Mutating a minibinder against ribosomal protein uL24

The binder covers a patch of strands, loops and a little helix on large ribosomal subunit protein uL24 from Carboxydothermus hydrogenoformans, where small hydrophobic side chains lie among lysines, arginines and glutamates. This helical, 65-residue minibinder meets it mainly through helices 2 and 3. All structures are computer models, and every binding effect is predicted from them rather than measured.

Target sequence: MPKLKVKKGDMVLVIAGKDKDKKGKIVQVLPKENRVVVEGVNIVKRHTRPNPKLPQGGIVEKEAPIHVSNVMVICPSCGKPTRVGKKFLADGKKIRVCKKCGESLDR

Starting binder: DKYENISRRTAKRIARRIFRQFGYIPSEADFMDAVAVVRYFGRMESYAEAEMWAYDYVKELIANQ

The two are predicted to dock like this:
């Protein structure tokens, strides 16, 4: 199974496509598709017919998945978009680190 | 219980049908984006909703060319 270097809750910058330069939080990771769902990014609109919840119908908007290559994690420590690095702690645990400032991305 | 795991093969079949309905030949990247839409909404909502979301997704994709 492919594993993605990003996790739910990461802040990311969109670096390509129609949503370039938007920022948002990852709300879901789709490892099998190499994709993520980012809050406020890649919005799809669907026109709904009248129903009990929406008697007049209306427009429903939801975020659709984007390829993980289109995002970079925003480091919470230095605030810069970064590639994800890895580091082994003394106890053998592996953590994600910012390649620009070296701080942990897992907090 | 309404959330379904649409297989990759089934999602590809759905995406191909939708693009064919629009008479549009997608790039591999655009095709796989539509496949991901089918699988995502199939898991989060239902099979029928996945087809509806994918249809509207592809419609917008084509319109933005």
């Amino acid at each position: 199974m492919p594993k993605l270097k990003v996790k739910k809750g990461d802040m990311v910058l969109v670096i390509a496509g129609k949503d370039k330069d938007k920022k948002g939080k990852i709300v879901q990771v789709l490892p099998k598709e190499n994709r993520v769902v980012v809050e406020g990014v890649n919005i799809v609109k669907r026109h709904t017919r009248p129903n009990p919840k929406l008697p007049q119908g209306g427009i429903v908007e939801k975020e659709a998945p984007i390829h993980v290559s289109n995002v970079m994690v925003i480091c919470p420590s230095c605030g810069k978009p970064t590639r994800v690095g890895k580091k082994f702690l003394a106890d053998g645990k592996k953590i994600r680190v910012c390649k620009k400032c070296g701080e942990s991305l897992d907090r | 219980d309404k959330y379904e795991n649409i297989s990759r093969r089934t999602a590809k079949r759905i995406a191909r049908r939708i693009f064919r309905q629009f008479g549009y030949i997608p790039s591999e990247a655009d095709f796989m984006d539509a496949v991901a839409v089918v699988r995502y909404f199939g898991r989060m909502e239902s099979y029928a909703e996945a087809e509806m979301w994918a249809y509207d997704y592809v419609k917008e994709l084509i319109a933005n060319q």

Each mutant is made from the best design so far, initially the starting binder, and compared with it. Mutations carry forward only where stated.

1. Q: Binder Arg8 hydrogen-bonds to the target's Lys32 backbone, and binder Ala36 rests against target Glu33, Arg35 and Pro65. After R8G and A36Y, does the binder attach better?

A: No, it is predicted to attach far less well, with no reliable placement. Tyrosine may be too bulky for alanine's spot, and glycine may loosen helix 1.

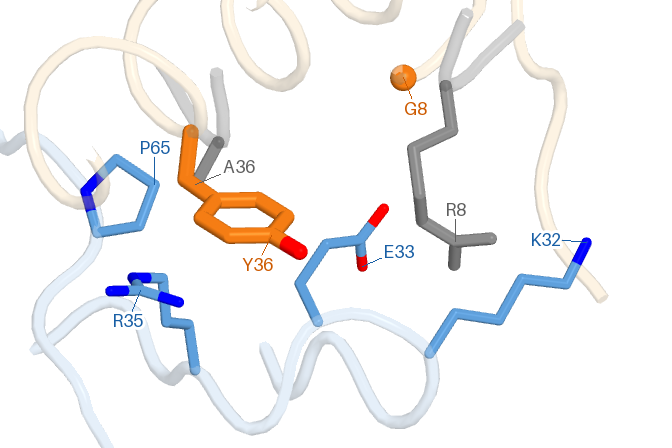
A36Y and R8G near target Lys32, Glu33, Arg35 and Pro65, with old side chains gray, new ones orange and target residues blue. Dashes in these pictures mark polar contacts in a single prediction; the text follows the consensus of the predictions, so the two can differ.

2. Q: On helix 2, Met32 grazes target Arg35, while Asp33 forms a salt bridge with it. Do M32V and D33E make a better or a worse binder?

A: A worse binder, by prediction. Both contacts persist, and binder Tyr40 gains a hydrogen bond to target Gln28, so the contacts leave the decline unexplained.

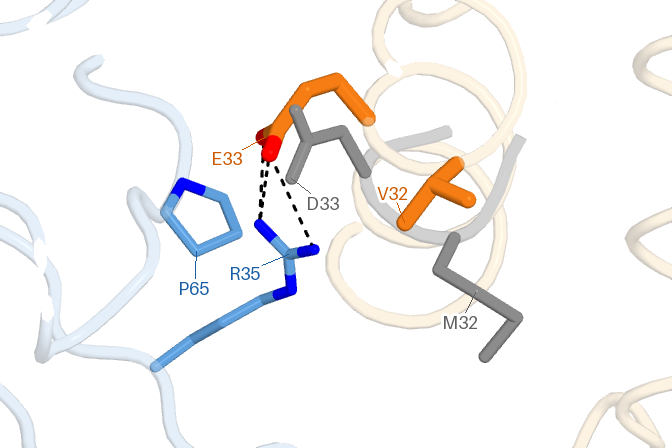
D33E and M32V beside target Arg35 and Pro65.

3. Q: Binder Phe41 leans on target Lys62, and binder Met52 on target Arg46. Does the F41Y, M52D mutant outperform the best design so far?

A: No, it is predicted to underperform. Both contacts remain, Tyr41 adds a hydrogen bond to the target's Glu63 backbone, and Asp52 adds a salt bridge to Arg46. Stripping water from these polar groups may cost more than the bonds repay.

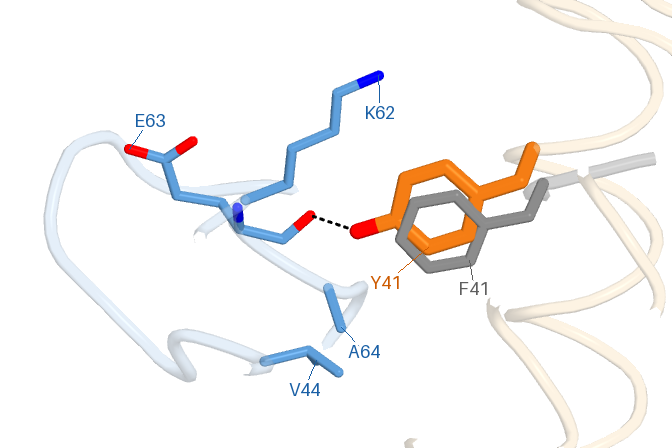
F41Y among target Val44, Lys62, Glu63 and Ala64.

4. Q: Binder Arg39 forms a salt bridge with target Glu33, and binder Tyr57 covers target Val44 and Ala64. Do R39D and Y57I impair binding?

A: Yes, predicted binding is impaired, and the binder's position becomes uncertain. Aspartate could repel Glu33, and isoleucine may cover less surface than the ring.

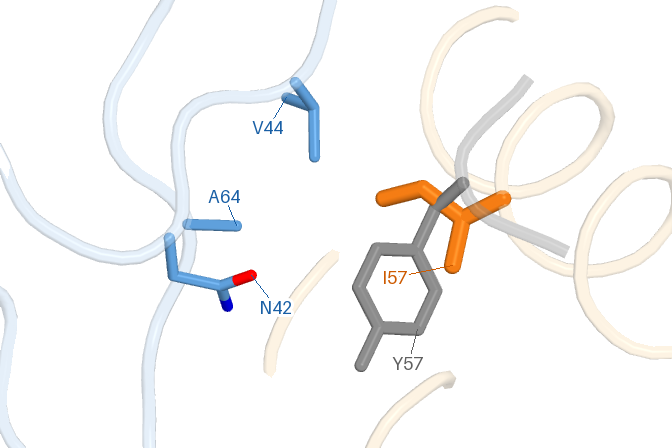
Y57I near target Asn42, Val44 and Ala64.

5. Q: Binder Arg8 bonds to the target's Lys32 backbone, while Trp53 on helix 3 spans target Val44, Arg46, Val60 and Lys62. How do R8Q and W53L rate?

A: Harmful, according to the prediction. Gln8 has no lasting contact and Leu53 loses both valines, although binder Phe41 picks up target Ala64. Leucine is probably too small for this surface, but the lost hydrogen bond may also matter.

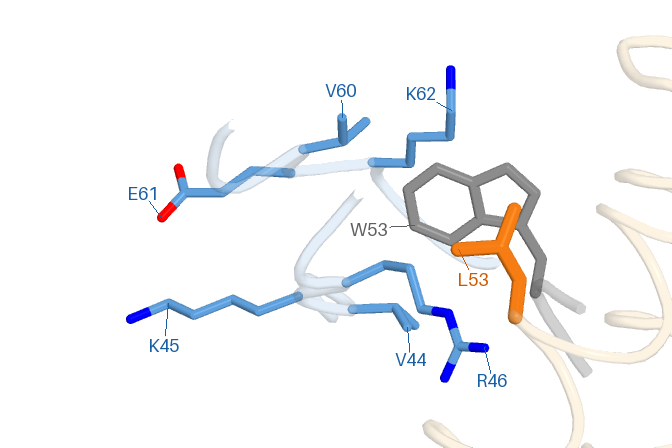
W53L with target Val44, Arg46, Val60 and Lys62.

6. Q: Binder Arg8, Arg39 and Glu49 pair with the target's Lys32 backbone, Glu33 and Arg46, respectively. Is it correct that the R8K, R39P, E49N mutant outperforms the best design so far?

A: Incorrect; it is predicted to underperform, and no dependable arrangement emerges. Proline probably distorts helix 2, and neither it nor asparagine can form a salt bridge.

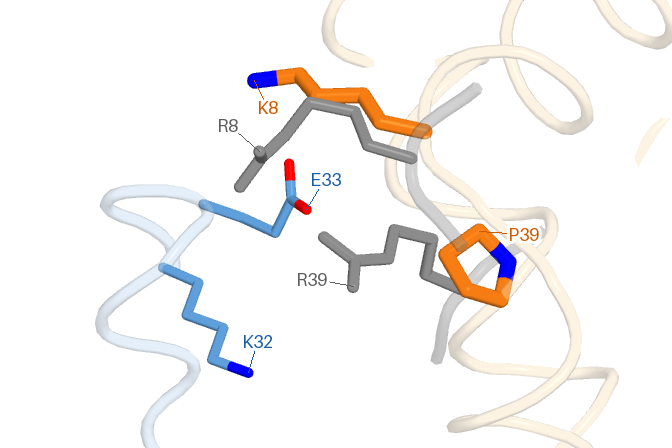
R39P and R8K beside target Lys32 and Glu33.

7. Q: Along helix 2, Met32 skims target Arg35, Arg39 pairs with target Glu33, and Phe41 meets target Lys62. After M32V, R39K and F41L, does the binder attach better?

A: No, modelled attachment is much weaker, with no clear docking position. Charge and hydrophobic character are preserved, so side-chain shape or reach may matter at one or more sites.

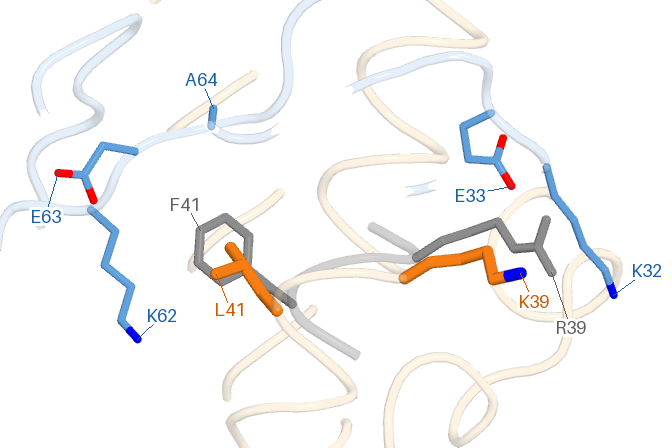
R39K and F41L near target Glu33, Lys62 and Ala64.

8. Q: Arg9 on helix 1 has no stable target contact, and Asp56 on helix 3 lies against target Arg46. Do R9K and D56E make a better or a worse binder?

A: A better binder, by prediction, and both mutations carry forward. Lys9 remains without a partner, and Glu56 still lies against Arg46. The longer acid may suit that arginine better, though the contacts show no clear cause.

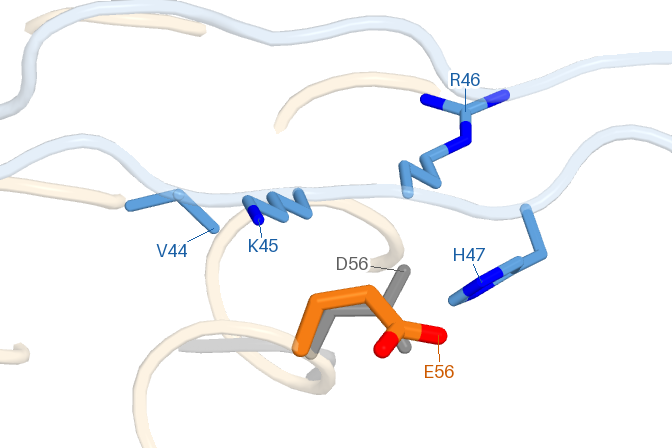
D56E alongside target Val44, Lys45, Arg46 and His47.

9. Q: Binder Ala36 touches target Glu33 and Arg35, binder Arg39 pairs with that glutamate, and binder Trp53 spans target Val44, Arg46, Val60 and Lys62. Does the A36Y, R39N, W53Y mutant outperform the best design so far?

A: No, it is predicted to underperform badly and cannot be placed reliably. Crowding at 36, lost charge at 39 and a smaller ring at 53 could each contribute.

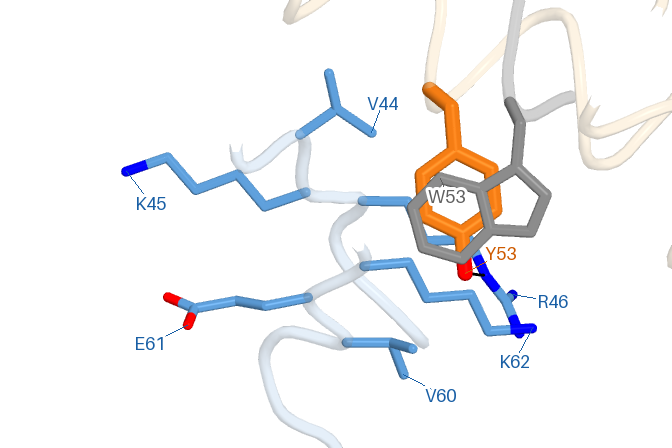
W53Y among target Val44, Arg46, Val60 and Lys62.

10. Q: Binder Phe41 rests on target Lys62, and binder Glu56 on target Arg46. Do F41N and E56K impair binding?

A: Yes, computed binding is severely impaired, and the binding geometry is uncertain. Asparagine gives up the ring's packing surface, and lysine probably repels Arg46.

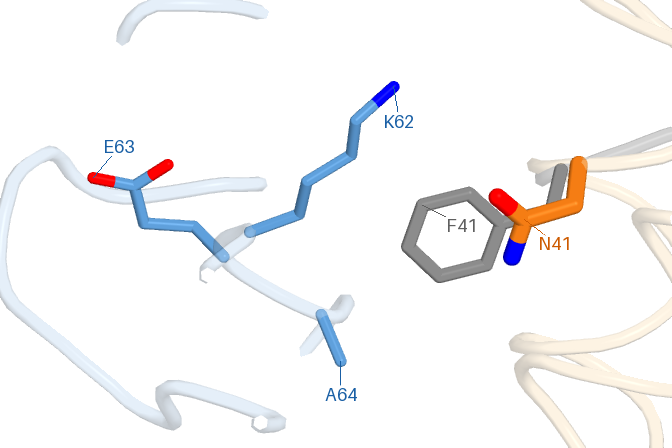
F41N, laid onto the earlier design's pose, near target Lys62, Glu63 and Ala64.

11. Q: Binder Phe41 contacts target Lys62, Met52 contacts target Arg46, and Tyr57 covers target Val44 and Ala64. How do F41I, M52F and Y57Q rate?

A: Very harmful, the prediction suggests. Ile41 and Phe52 keep their partners, but Gln57 loses Ala64. Binder Ala36 trades target Arg35 for Pro65, binder Trp53 reaches target Glu61, and binder Arg39 nears the like-charged target Lys32. The changed shapes may shift the whole binder unfavorably.

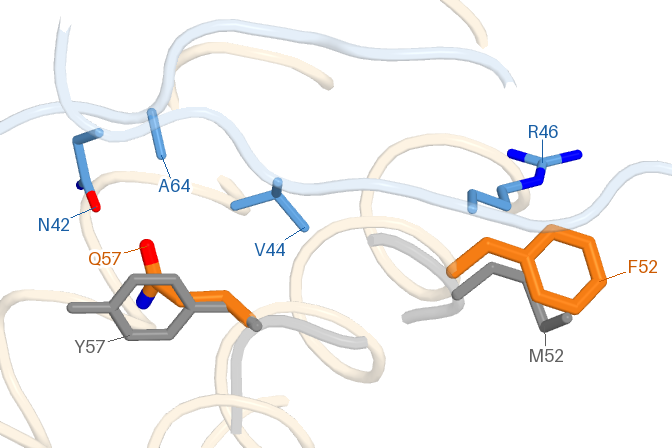
Y57Q and M52F with target Asn42, Val44, Arg46 and Ala64.

12. Q: On helix 3, Glu51 has no persistent target contact, and Glu60 at this stage only brushes target Lys18. Is it correct that the E51R, E60Q mutant outperforms the best design so far?

A: Correct; it is predicted to outperform it, and both mutations are kept. Gln60 hydrogen-bonds to the target's Ile43 backbone and rests on its Val44. An amide can donate a hydrogen bond where a carboxylate cannot, which may suit this strand. Arg51 finds no target partner but could help indirectly.

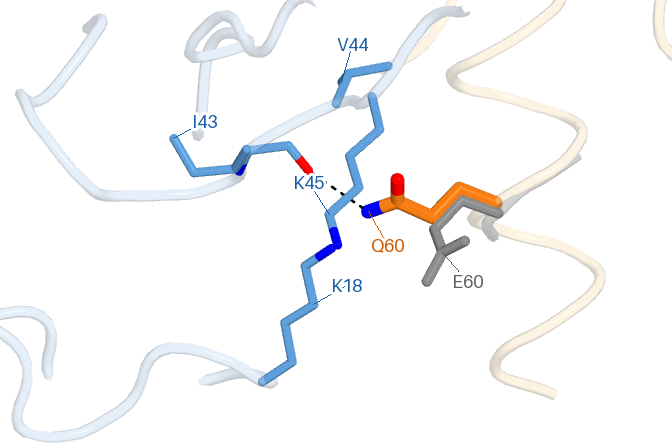
E60Q near target Lys18, Ile43, Val44 and Lys45.

13. Q: Binder Met32 grazes target Arg35, and binder Gln60 engages target Ile43 and Val44. After M32G and Q60D, does the binder attach better?

A: No, it is expected to attach less well. Gly32 still grazes Arg35, but Asp60 holds no steady contact. The short acid probably suits the strand poorly, and glycine may weaken helix 2.

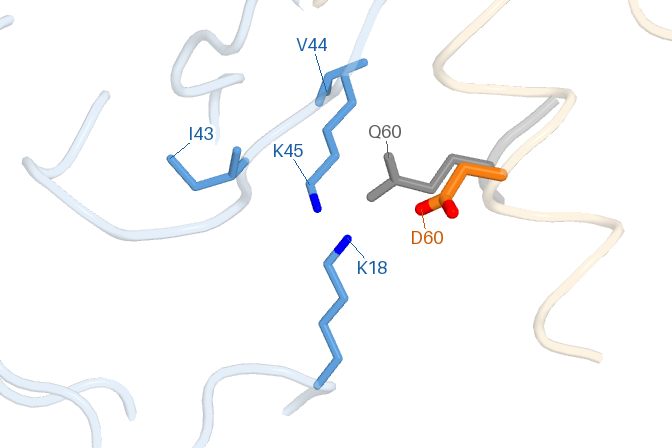
Q60D beside target Lys18, Ile43, Val44 and Lys45.

14. Q: Binder Asp33 pairs with target Arg35, and binder Tyr40 covers target Leu30, Val37 and Pro65. Do D33N and Y40Q make a better or a worse binder?

A: A far worse binder, by prediction. Asn33 only hydrogen-bonds to Arg35. Gln40 keeps Pro65 and bonds to the target's Glu63 backbone but leaves Leu30 and Val37, while binder Arg39 gains packing against target Glu33. The lost salt bridge and hydrophobic cover probably outweigh these gains.

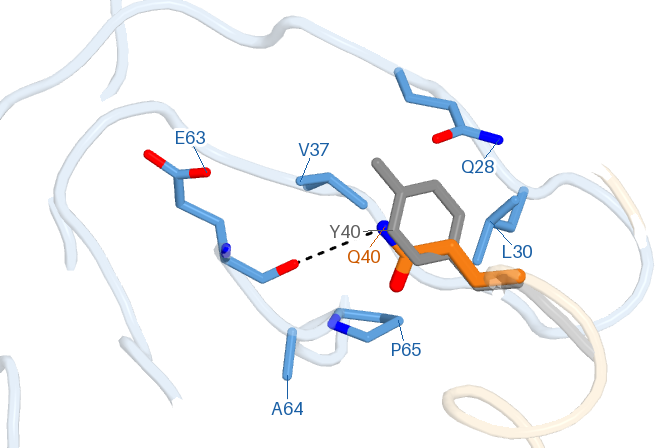
Y40Q among target Leu30, Val37, Glu63 and Pro65.

15. Q: Binder Asp33 again starts on target Arg35, and Tyr40 on target Leu30, Val37 and Pro65. Does the D33Q, Y40L mutant outperform the best design so far?

A: No, it underperforms in the model. Leu40 keeps the hydrophobic contacts, Gln33 hydrogen-bonds to Arg35 and the Pro65 backbone, and the binder's own Val37 reaches Pro65. Retained packing may explain why the drop is smaller than with D33N and Y40Q, though the salt bridge is again missing.

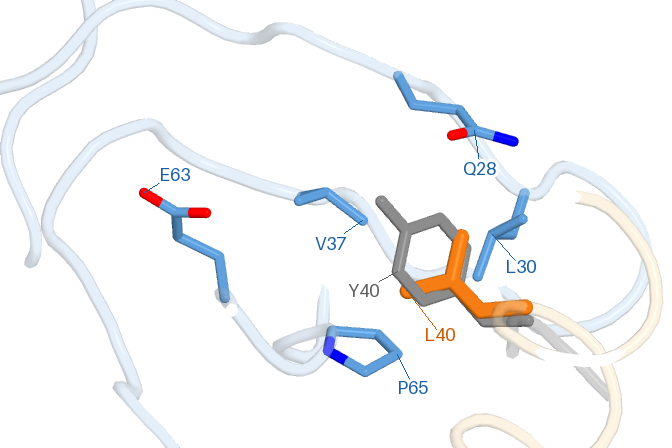
Y40L with target Gln28, Leu30, Val37 and Pro65.

16. Q: Gln21 on helix 1 and Asp30 on helix 2 lack stable target contacts, while binder Arg43 skims target Gln28 and Leu30. Do Q21E, D30E and R43M impair binding?

A: No, predicted binding improves, and all three carry forward. Met43 settles against Gln28, and neither glutamate gains a partner. Closer packing may help, as may a more negative binder facing a positively charged target.

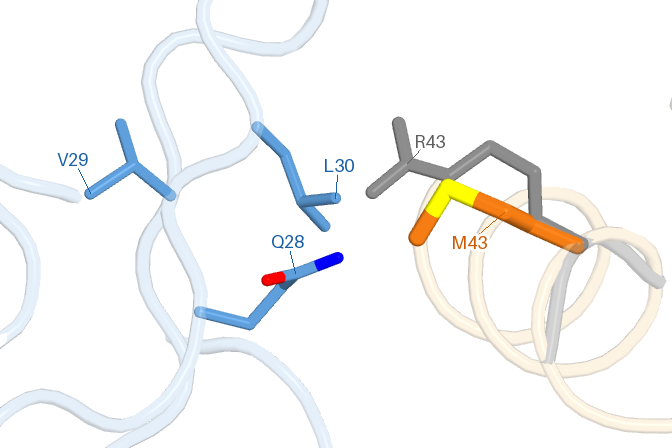
R43M beside target Gln28, Val29 and Leu30.

17. Q: Binder Tyr40 covers the patch around target Leu30, while binder Trp53 and Tyr57 cover target Val44 and its surroundings. How do Y40M, W53Q and Y57K rate?

A: Very harmful, by prediction, with no trustworthy placement. Losing these rings together probably removes much of the interface's hydrophobic core.

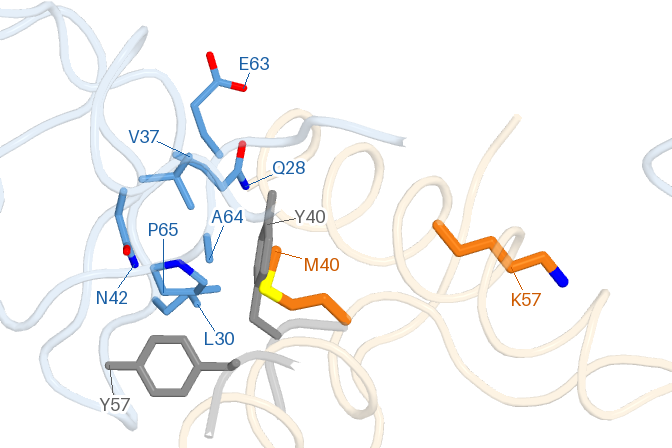
Y40M and Y57K near target Leu30, Val37, Ala64 and Pro65.

18. Q: Binder Asp33 and Glu49 form salt bridges with target Arg35 and Arg46, respectively, and binder Val35 brushes target Glu33. Is it correct that the D33Y, V35H, E49S mutant outperforms the best design so far?

A: Incorrect; it is predicted to underperform greatly, and its position is unresolved. Losing both acids is a plausible cause, perhaps compounded by the added bulk.

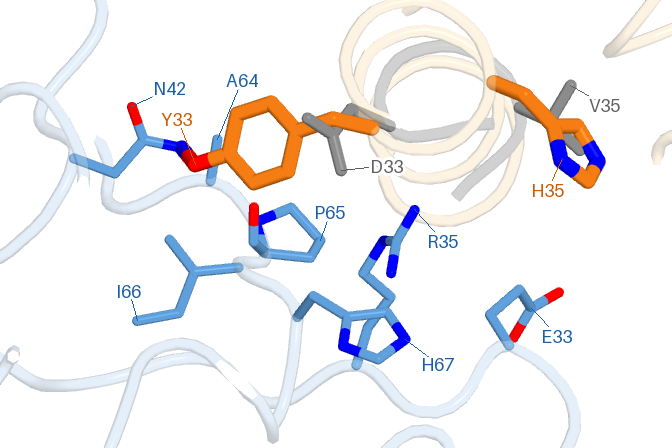
D33Y and V35H near target Glu33, Arg35 and Pro65.

The best design overall is mutant 16, which carries R9K, Q21E, D30E, R43M, E51R, D56E and E60Q. It is predicted to bind far better than the starting binder, and its interface is modelled with confidence.

Final sequence: DKYENISRKTAKRIARRIFREFGYIPSEAEFMDAVAVVRYFGMMESYAEARMWAYEYVKQLIANQ

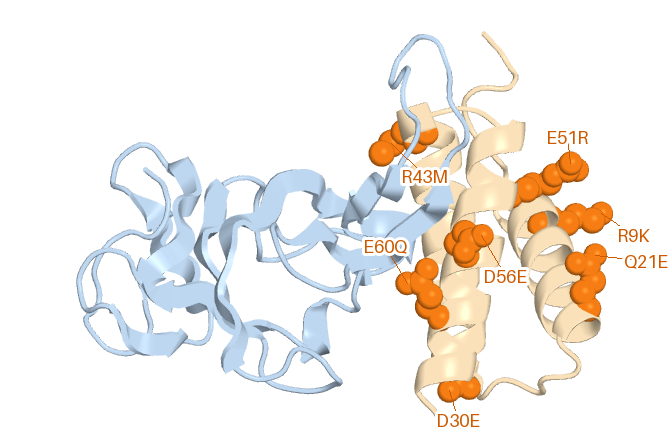
The final complex, with the target pale blue, the binder pale orange and side chains that differ from the start as orange spheres.

The predictions favor an aromatic core on the binder: Tyr40 over target Leu30, Val37 and Pro65, Phe41 against target Lys62, and Trp53 and Tyr57 around target Val44. Around this core they favor complementary charges. Binder Asp33, Glu45 and Glu49 meet target Arg35, Lys62 and Arg46, respectively, and binder Arg8 and Arg39 meet target Glu33.

They also favor a small residue at binder position 36, methionine at 43 beside target Gln28, and Met52 and Glu56 against target Arg46. Position 60 appears to suit a neutral amide that reaches the target's backbone, at Lys45 in the final model.

They disfavor shrinking the rings, removing salt bridges, crowding position 36, placing a positive charge by target Arg46, and putting glycine or proline into the helices. Extra polar bonds alone do not ensure a predicted gain. Because every mutant combines mutations, each single-position preference remains an inference.